Getting a two-helix minibinder to hold a greasy, charge-lined helical surface

The target here is the HTH arsR-type domain-containing protein from Actinomycetes, and the sequence shown may be only one domain of it. The ArsR family is best known for DNA-binding transcriptional regulators that respond to metals. The site is mostly helical and poses a mixed problem: leucines, phenylalanines and tryptophans want to be covered by greasy side chains, while the arginines, glutamates and aspartates around them want a partner of opposite charge. The binder is an 83-residue minibinder that meets this surface with two helices. No bench measurements stand behind what follows; structures and binding effects alike are computational predictions.

Target sequence: MDAVSASEDQVFAALASPVRREVLRLLRDGGPQPVRKLAGNFAMARPSLSEHLRVLREAGLVTERKEGRERLYRLEAVPLTEVQQWLSPFERFWRDRLTGLRDLLDRLDDEGQDDEREDRDEREEHGQEEERR
Starting binder, the first working design: DIEEFIESLDKKIERLAELIEEIEDLIDKIERLLKNKKDPRTRKILKEILRRLKEVYGKFIEMFLILLLIRKIAEEQMEEEED

Here is the predicted structure of the unmutated complex.
Amino acid sequence: MDAVSASEDQVFAALASPVRREVLRLLRDGGPQPVRKLAGNFAMARPSLSEHLRVLREAGLVTERKEGRERLYRLEAVPLTEVQQWLSPFERFWRDRLTGLRDLLDRLDDEGQDDEREDRDEREEHGQEEERR
Amino acid sequence: DIEEFIESLDKKIERLAELIEEIEDLIDKIERLLKNKKDPRTRKILKEILRRLKEVYGKFIEMFLILLLIRKIAEEQMEEEED
Repeated sequence: MDAVSASEDQVFAALASPVRREVLRLLRDGGPQPVRKLAGNFAMARPSLSEHLRVLREAGLVTERKEGRERLYRLEAVPLTEVQQWLSPFERFWRDRLTGLRDLLDRLDDEGQDDEREDRDEREEHGQEEERR
Repeated sequence: DIEEFIESLDKKIERLAELIEEIEDLIDKIERLLKNKKDPRTRKILKEILRRLKEVYGKFIEMFLILLLIRKIAEEQMEEEED
């Protein structure tokens, strides 16, 4: 069970950075490329960009391949397809939680109306009219 | 098959959008309740729920943007194969 949650946290954390999302976009548009070419698109030092690439690589979203003296980074779609497997339990979990929250808030709203001065007196005279369904 | 992947992804995007809309509705409802409820205990609980719900909302929005990025990647791969 929690293995899905761990995968979710790792991929989500890697994608929660605008810089890392832009790196993925650049690799999508330009194909495999070295860090020096990626770096031309950012106003940061190479070690900082390399750290972002490390995070993406550890999440499986990029791979590197040695070509001659350079390492080329390439976008990997496999972890992205696994997001679909992760999403179904996530969607059910939150749908159930949000439904429960709505039920709670609806009861609080109803109790507030029952406690109002005039509405409470009117309700008591007419019995349980508003609680009929 | 990339076309099947895009279709499955679109369904997930739609379902996530529905959850985001539900969160927006719940946020609105809590804010309305806070205007009407005077009991300090109830108000404290509602404010905590609201804060956490806004955090979840932000994460859902980020996830939504991530899925749109993934869809764009898949779309461009399909267009390249056609050209």

Numbering runs along each chain as shown.

1. With Leu26Tyr/Lys59Asn/Glu62Arg/Met63Val in place, the binder was predicted to bind the target much less readily, so the working design stayed as it was. Leu26, on helix 1, had packed against the target's Leu98, Leu101 and Arg102. On helix 2, Met63 had covered the target's Phe12, Trp86 and Phe90, Glu62 had only grazed its Ala16, and Lys59 had no steady contact. The model gave no reliable placement for the variant, so the new contacts are unknown and the blame can't be divided among the four mutations.

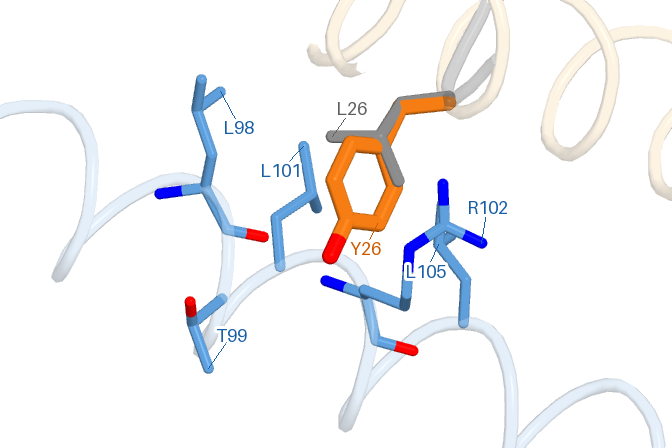
Close-up of Leu26Tyr laid onto the earlier design's pose, with the old side chain gray, the new one orange, and target residues Leu98, Thr99, Leu101, Arg102 and Leu105 blue. Here and below, any dashes link polar atoms that lie close in one sampled model; the discussion ignores those that don't recur across predictions.

2. For the Arg15Lys variant, the predicted binding affinity held roughly steady, and the working design was kept. Residue 15 is on helix 1, where the original arginine lay against the target's Glu91; the lysine did the same. Both side chains are long and positively charged, which probably explains why the swap made so little difference next to an acidic residue.

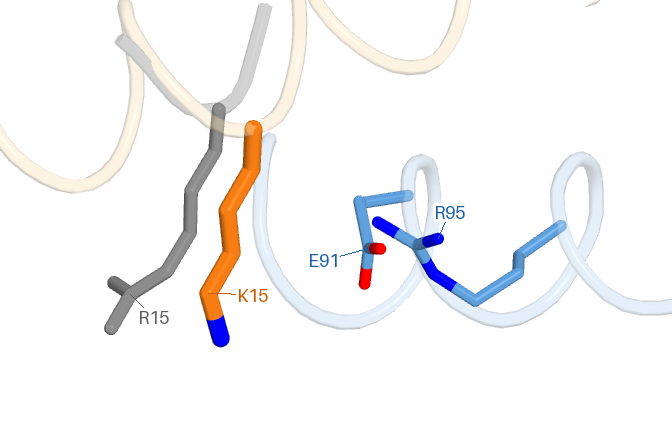
Close-up of Arg15Lys beside target residues Glu91 and Arg95.

3. One would expect the Phe5Lys/Glu22Leu/Leu46Ile/Val56Leu variant, compared with the working design, to bind the target about as tightly, so it was not carried forward. On helix 1, Phe5 had packed on the target's Thr81 and Gln84; Lys5 packed on Leu80 and hydrogen-bonded to Thr81, and the backbone bond from residue 5 to Gln84 survived. Leu22 gave up Glu22's salt bridge with the target's Arg102 but packed on Leu98 and Arg102. On helix 2, Leu56 kept Trp94 and added Leu98, while residue 46 went from slight contact to none. Gains and losses may have cancelled, though the individual effects can't be separated.

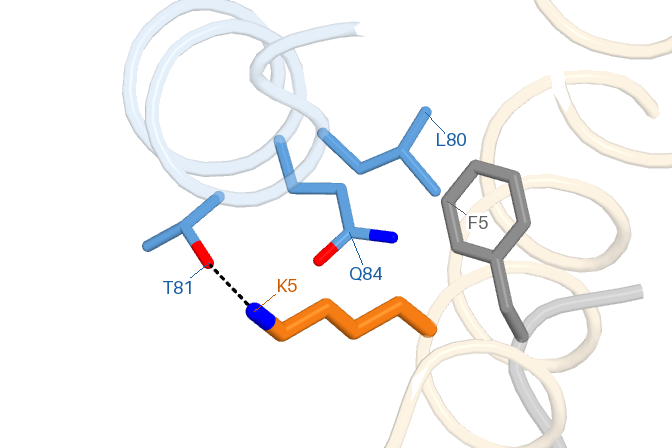
Close-up of Phe5Lys with target residues Leu80, Thr81 and Gln84.

4. It is the Leu67Tyr variant that was assessed next, and its predicted binding was plainly weaker than that of the working design, which remained in place. Leu67 sits on helix 2 and had packed on the target's Leu87. No dependable pose came back for the tyrosine. It is bulkier than leucine and carries a polar hydroxyl, so it may simply suit this greasy contact less well.

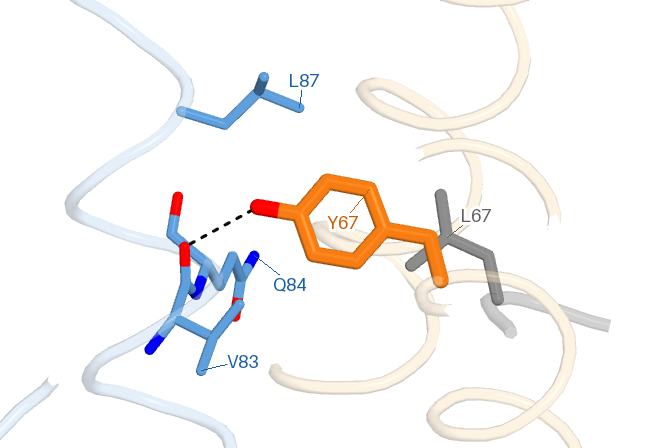
Close-up of Leu67Tyr with target residues Val83, Gln84 and Leu87.

5. With Asp25Glu/Leu33Thr/Phe60Ile/Met63Val, the binder was predicted to bind the target less readily, by a plain margin, and the working design stood. On helix 1, Leu33 had packed on the target's Leu105 and Asp109, while Asp25 made only slight contact with Arg102. On helix 2, Phe60 had covered Phe90 and Trp94, and Met63 had covered Phe12, Trp86 and Phe90. The variant's pose was unreliable. Three of the mutations trimmed greasy surface or made it more polar, which may have hurt, but nothing here isolates any one of them.

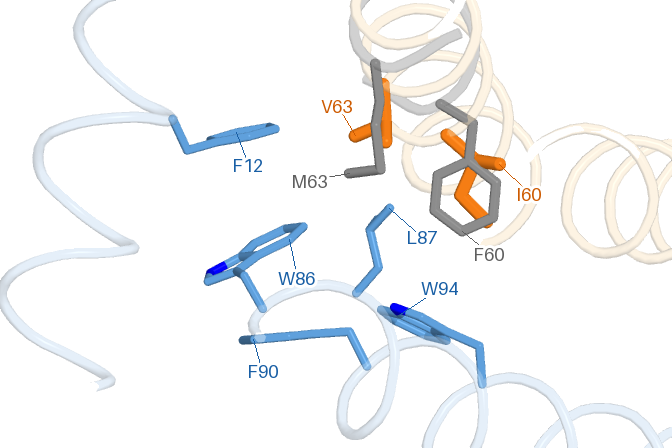
Close-up of Met63Val and Phe60Ile with target residues Phe12, Trp86, Leu87, Phe90 and Trp94.

6. For the Glu76Asp variant, the predicted affinity was about level, and the working design was retained. Residue 76 lies on helix 2. The glutamate had packed on the target's Arg28 and formed a salt bridge with it, despite having the like-charged Asp29 nearby. The aspartate kept all of that, good and bad. Since the negative charge is preserved, the slightly shorter side chain seems to matter little.

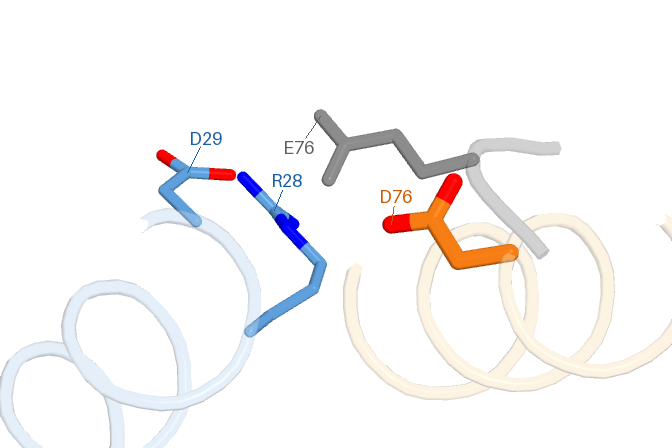
Close-up of Glu76Asp with target residues Arg28 and Asp29.

7. One would expect the Leu67Val variant to bind the target about as tightly as the working design, which was left unchanged. This is the helix 2 position from design 4. Valine reached the target's Leu87 only slightly, where leucine had packed on it, but the binder's Met63 now packed there too. That neighbor may have made up for the smaller side chain.

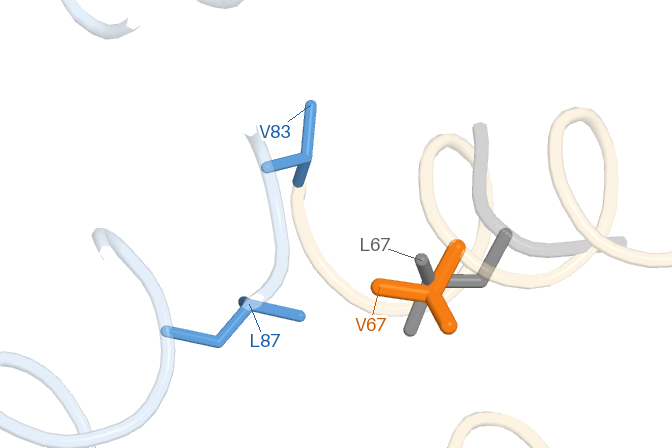
Close-up of Leu67Val with target residues Val83 and Leu87.

8. It is the Leu26Phe variant in question here, and its predicted binding was plainly weaker than the working design's, so it was dropped. Leu26, on helix 1, had packed on the target's Leu98, Leu101 and Arg102. Phenylalanine is just as greasy but bulkier, so size is a reasonable suspect. The pose was too uncertain to confirm that.

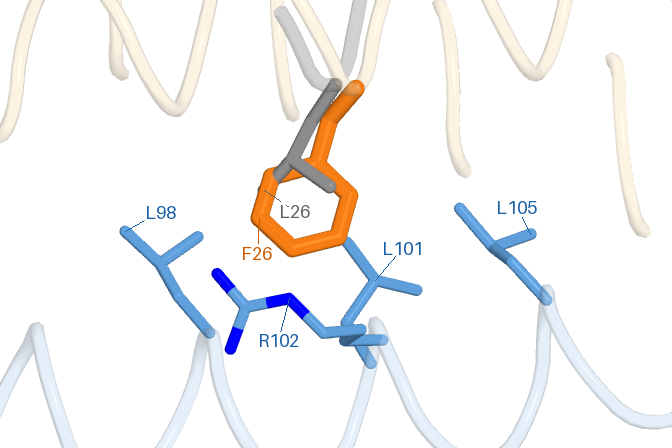
Close-up of Leu26Phe with target residues Leu98, Leu101, Arg102 and Leu105.

9. With Leu26Tyr on its own, the binder was predicted to bind the target far less readily, and the working design held its place. The same three target contacts, Leu98, Leu101 and Arg102, were at stake, and again no trustworthy pose emerged. Tyrosine is also bulkier than leucine, and it adds a polar hydroxyl, which may not help in this leucine-rich spot. This single mutation shows that Leu26Tyr alone is enough for a large predicted loss, as seen in design 1.

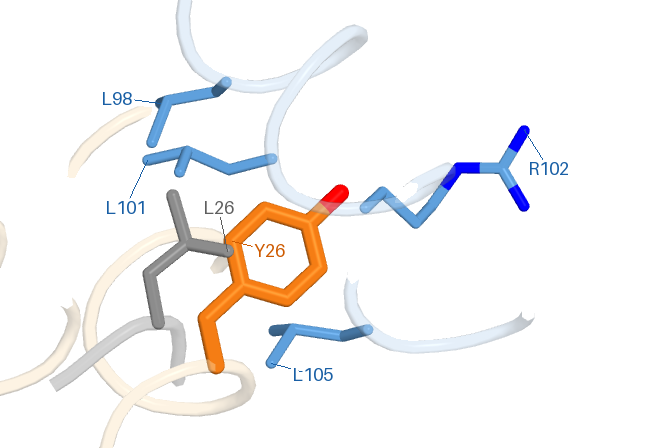
Close-up of Leu26Tyr alone with target residues Leu98, Leu101, Arg102 and Leu105.

10. For the Met63Glu variant, the predicted affinity fell sharply, and the working design was kept. Met63 sits on helix 2 against the target's Phe12, Trp86 and Phe90. Glutamate puts a negative charge where a greasy side chain had faced three aromatic ones, a likely reason for the drop. The variant's own contacts could not be placed with confidence.

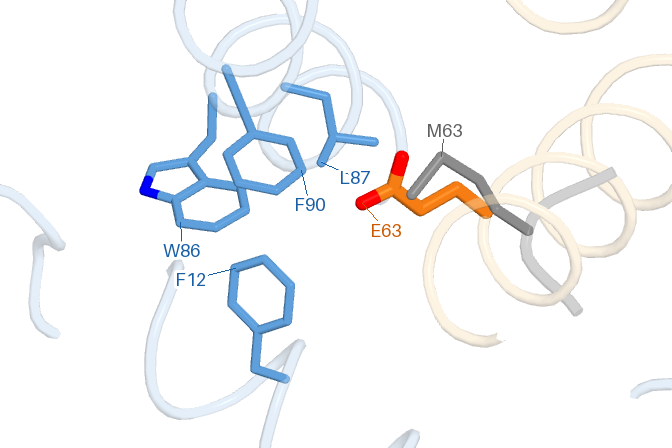
Close-up of Met63Glu with target residues Phe12, Trp86, Leu87 and Phe90.

11. One would expect the Glu62Phe variant to bind the target more weakly than the working design, by a plain margin, so it was set aside. Glu62, on helix 2, had only brushed the target's Ala16. With so little contact to lose and no reliable pose for the phenylalanine, the contacts don't explain this result.

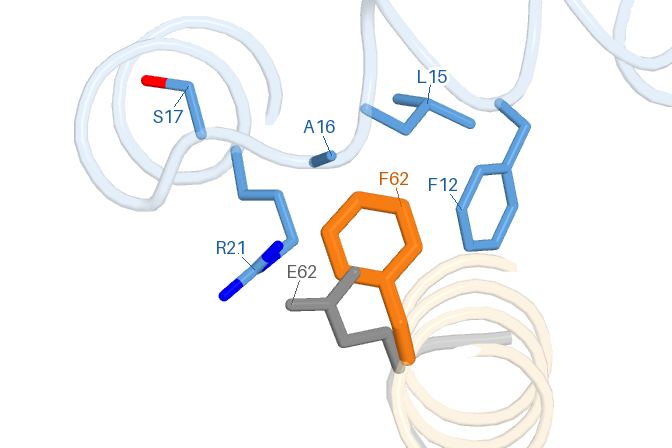
Close-up of Glu62Phe laid onto the earlier design's pose, with target residues Phe12, Leu15, Ala16, Ser17 and Arg21.

12. It is the Ala74Phe variant that was assessed here, and its predicted binding was far stronger than that of the working design, so it became the new one. Ala74, on helix 2, had made no steady contact with the target. Phe74 packed on the target's Ala77, Leu80 and Thr81. The likely reason is simple: a large greasy side chain now covers surface that the small alanine had left alone.

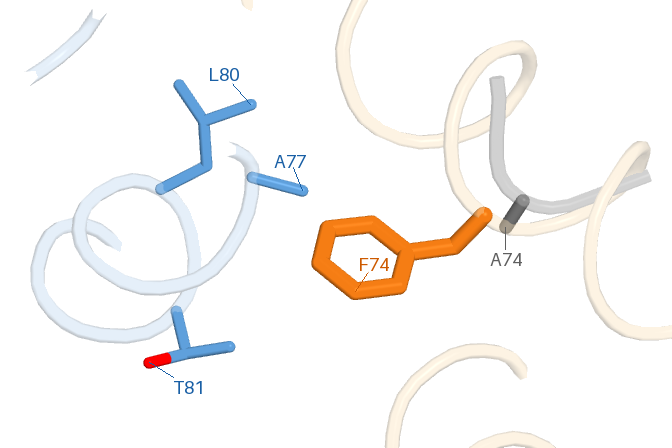
Close-up of Ala74Phe with target residues Ala77, Leu80 and Thr81.

13. With Ile66Arg added to the Phe74 design, the binder was predicted to bind the target far less readily, and the mutation was rejected. Ile66, on helix 2, had packed on the target's Phe12 and Leu15. Arg66 kept Phe12 and gained a salt bridge with Asp9, but lost Leu15. The whole pose shifted, and the binder's Glu62 lost its contacts with Ala16 and Arg21. The new salt bridge evidently did not compensate in the prediction, perhaps because a charged side chain had replaced a greasy one.

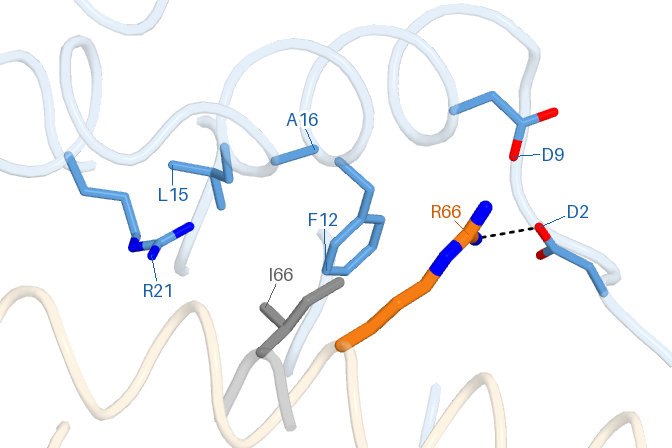
Close-up of Ile66Arg with target residues Asp2, Asp9, Phe12, Leu15, Ala16 and Arg21.

14. For the Glu22Phe variant, the predicted affinity stayed about the same, and the working design went on without it. On helix 1, Glu22 had packed on the target's Leu98 and formed a salt bridge with Arg102. Phe22 gave up that charge pairing but packed on Leu98, Thr99 and Arg102. Broader packing may roughly have paid for the lost salt bridge.

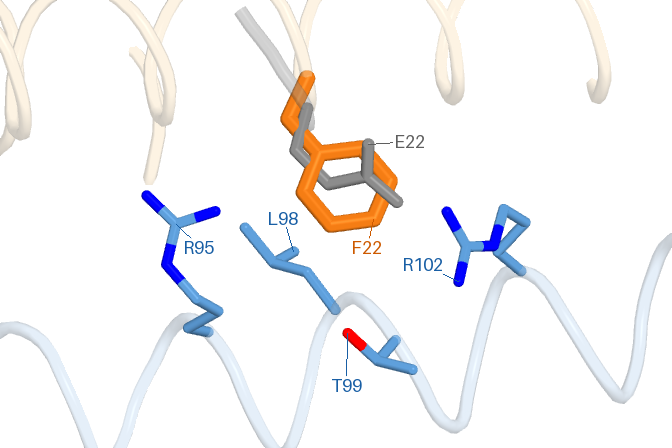
Close-up of Glu22Phe with target residues Arg95, Leu98, Thr99 and Arg102.

15. One would expect the Ile66Asn variant to bind the target much more weakly than the working design, which stayed in place. This is the helix 2 position from design 13, where isoleucine packed on the target's Phe12 and Leu15. Asparagine is polar and a poor match for those greasy partners, a likely cause of the loss, although no confident placement was available to check it.

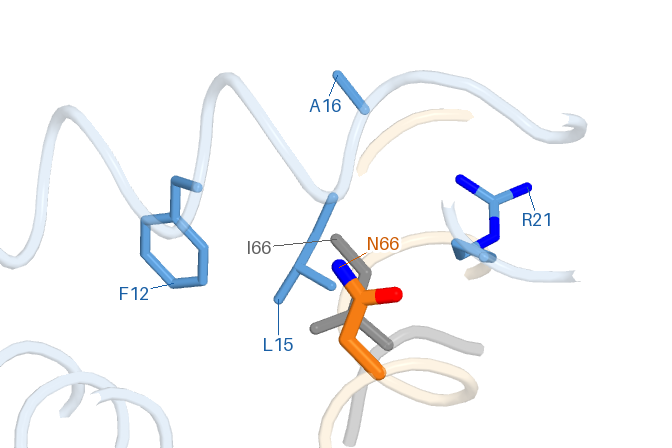
Close-up of Ile66Asn with target residues Phe12, Leu15, Ala16 and Arg21.

16. It is the Leu69Val variant that came next, and its predicted binding was far weaker than the working design's, so it was not kept. Leu69, on helix 2, had packed on the target's Arg21 and Leu24; the smaller valine kept only Arg21. Elsewhere, the binder's Lys12 lost its packing on Leu87, and Glu62 lost its contacts with Ala16 and Arg21. Lost bulk probably contributed, though the drop looks large for such a small trim.

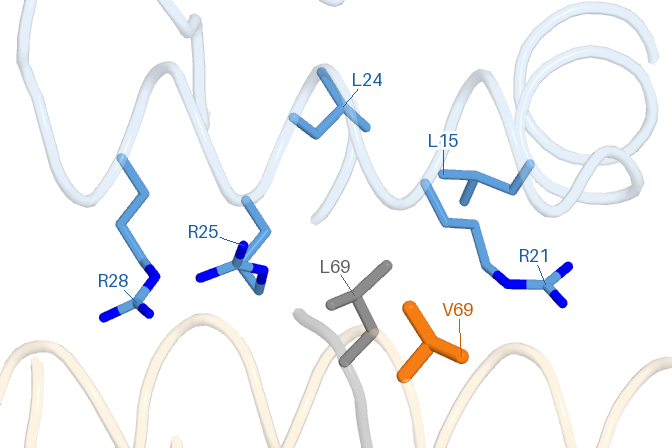
Close-up of Leu69Val with target residues Leu15, Arg21, Leu24, Arg25 and Arg28.

17. With Lys12Glu/Glu22Phe/Leu69Phe/Lys72Glu made together on the Phe74 design, the binder was predicted to bind the target more readily, by a plain margin, and all four mutations were carried forward. On helix 1, Glu12 kept its packing on the target's Leu87 but lost contact with Gln84 and a hydrogen bond to Ser88, while Phe22 repeated its contacts from design 14. On helix 2, Phe69 packed on Leu15, Arg21, Leu24 and Arg25, and Glu72 formed salt bridges with Arg25 and Arg28, where Lys72 had merely packed on Arg28. Opposite charges at 72 are a plausible help, but the gain belongs to the group; Glu22Phe alone had been about neutral.

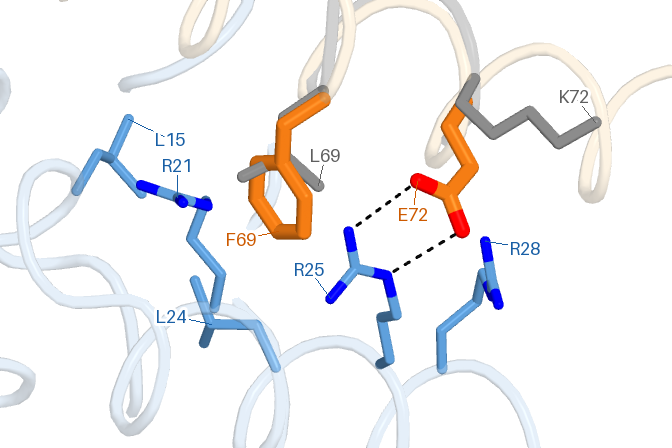
Close-up of Leu69Phe and Lys72Glu with target residues Leu15, Arg21, Leu24, Arg25 and Arg28.

The best design overall is therefore the one from design 17, carrying Lys12Glu/Glu22Phe/Leu69Phe/Lys72Glu/Ala74Phe. It is predicted to bind far more strongly than the starting binder.

Final binder sequence: DIEEFIESLDKEIERLAELIEFIEDLIDKIERLLKNKKDPRTRKILKEILRRLKEVYGKFIEMFLILLFIREIFEEQMEEEED

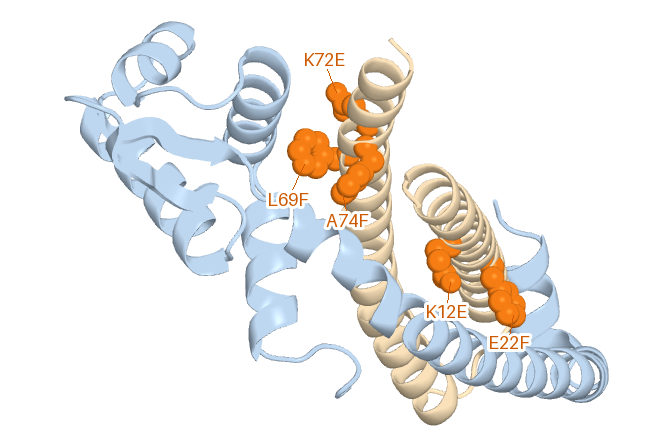
The whole final complex, with the target pale blue, the binder pale orange, and the side chains that differ from the start shown as orange spheres.

What does this target want from a binder? The predictions favor a greasy stripe along both helices. On helix 1, leucine is the choice at 26, facing the target's Leu98 and Leu101; both aromatic replacements lost. On helix 2, keep isoleucine at 66, against Phe12 and Leu15, and avoid polar or charged side chains there. Methionine suits 63: glutamate failed by itself, while valine appeared only in losing groups. Position 67 took leucine or valine equally well, but not tyrosine.

Large aromatics belong only where the surface can take them. Phenylalanine at 74 is the clearest single gain. At 69, valine was too little, and phenylalanine sat in a winning group, so its own share is unproven. At 62, phenylalanine was unfavorable.

Around the edge, match charge to charge. An acid at 76 faces the target's Arg28, and either glutamate or aspartate will do. Glutamate at 72 pairs with Arg25 and Arg28, though its benefit was never isolated. A positive residue at 15 suits the target's Glu91. Position 22 is tolerant, with phenylalanine about as good as glutamate. The main thing to avoid is putting charge or polarity into the greasy stripe: at 66, even a new salt bridge didn't rescue the prediction.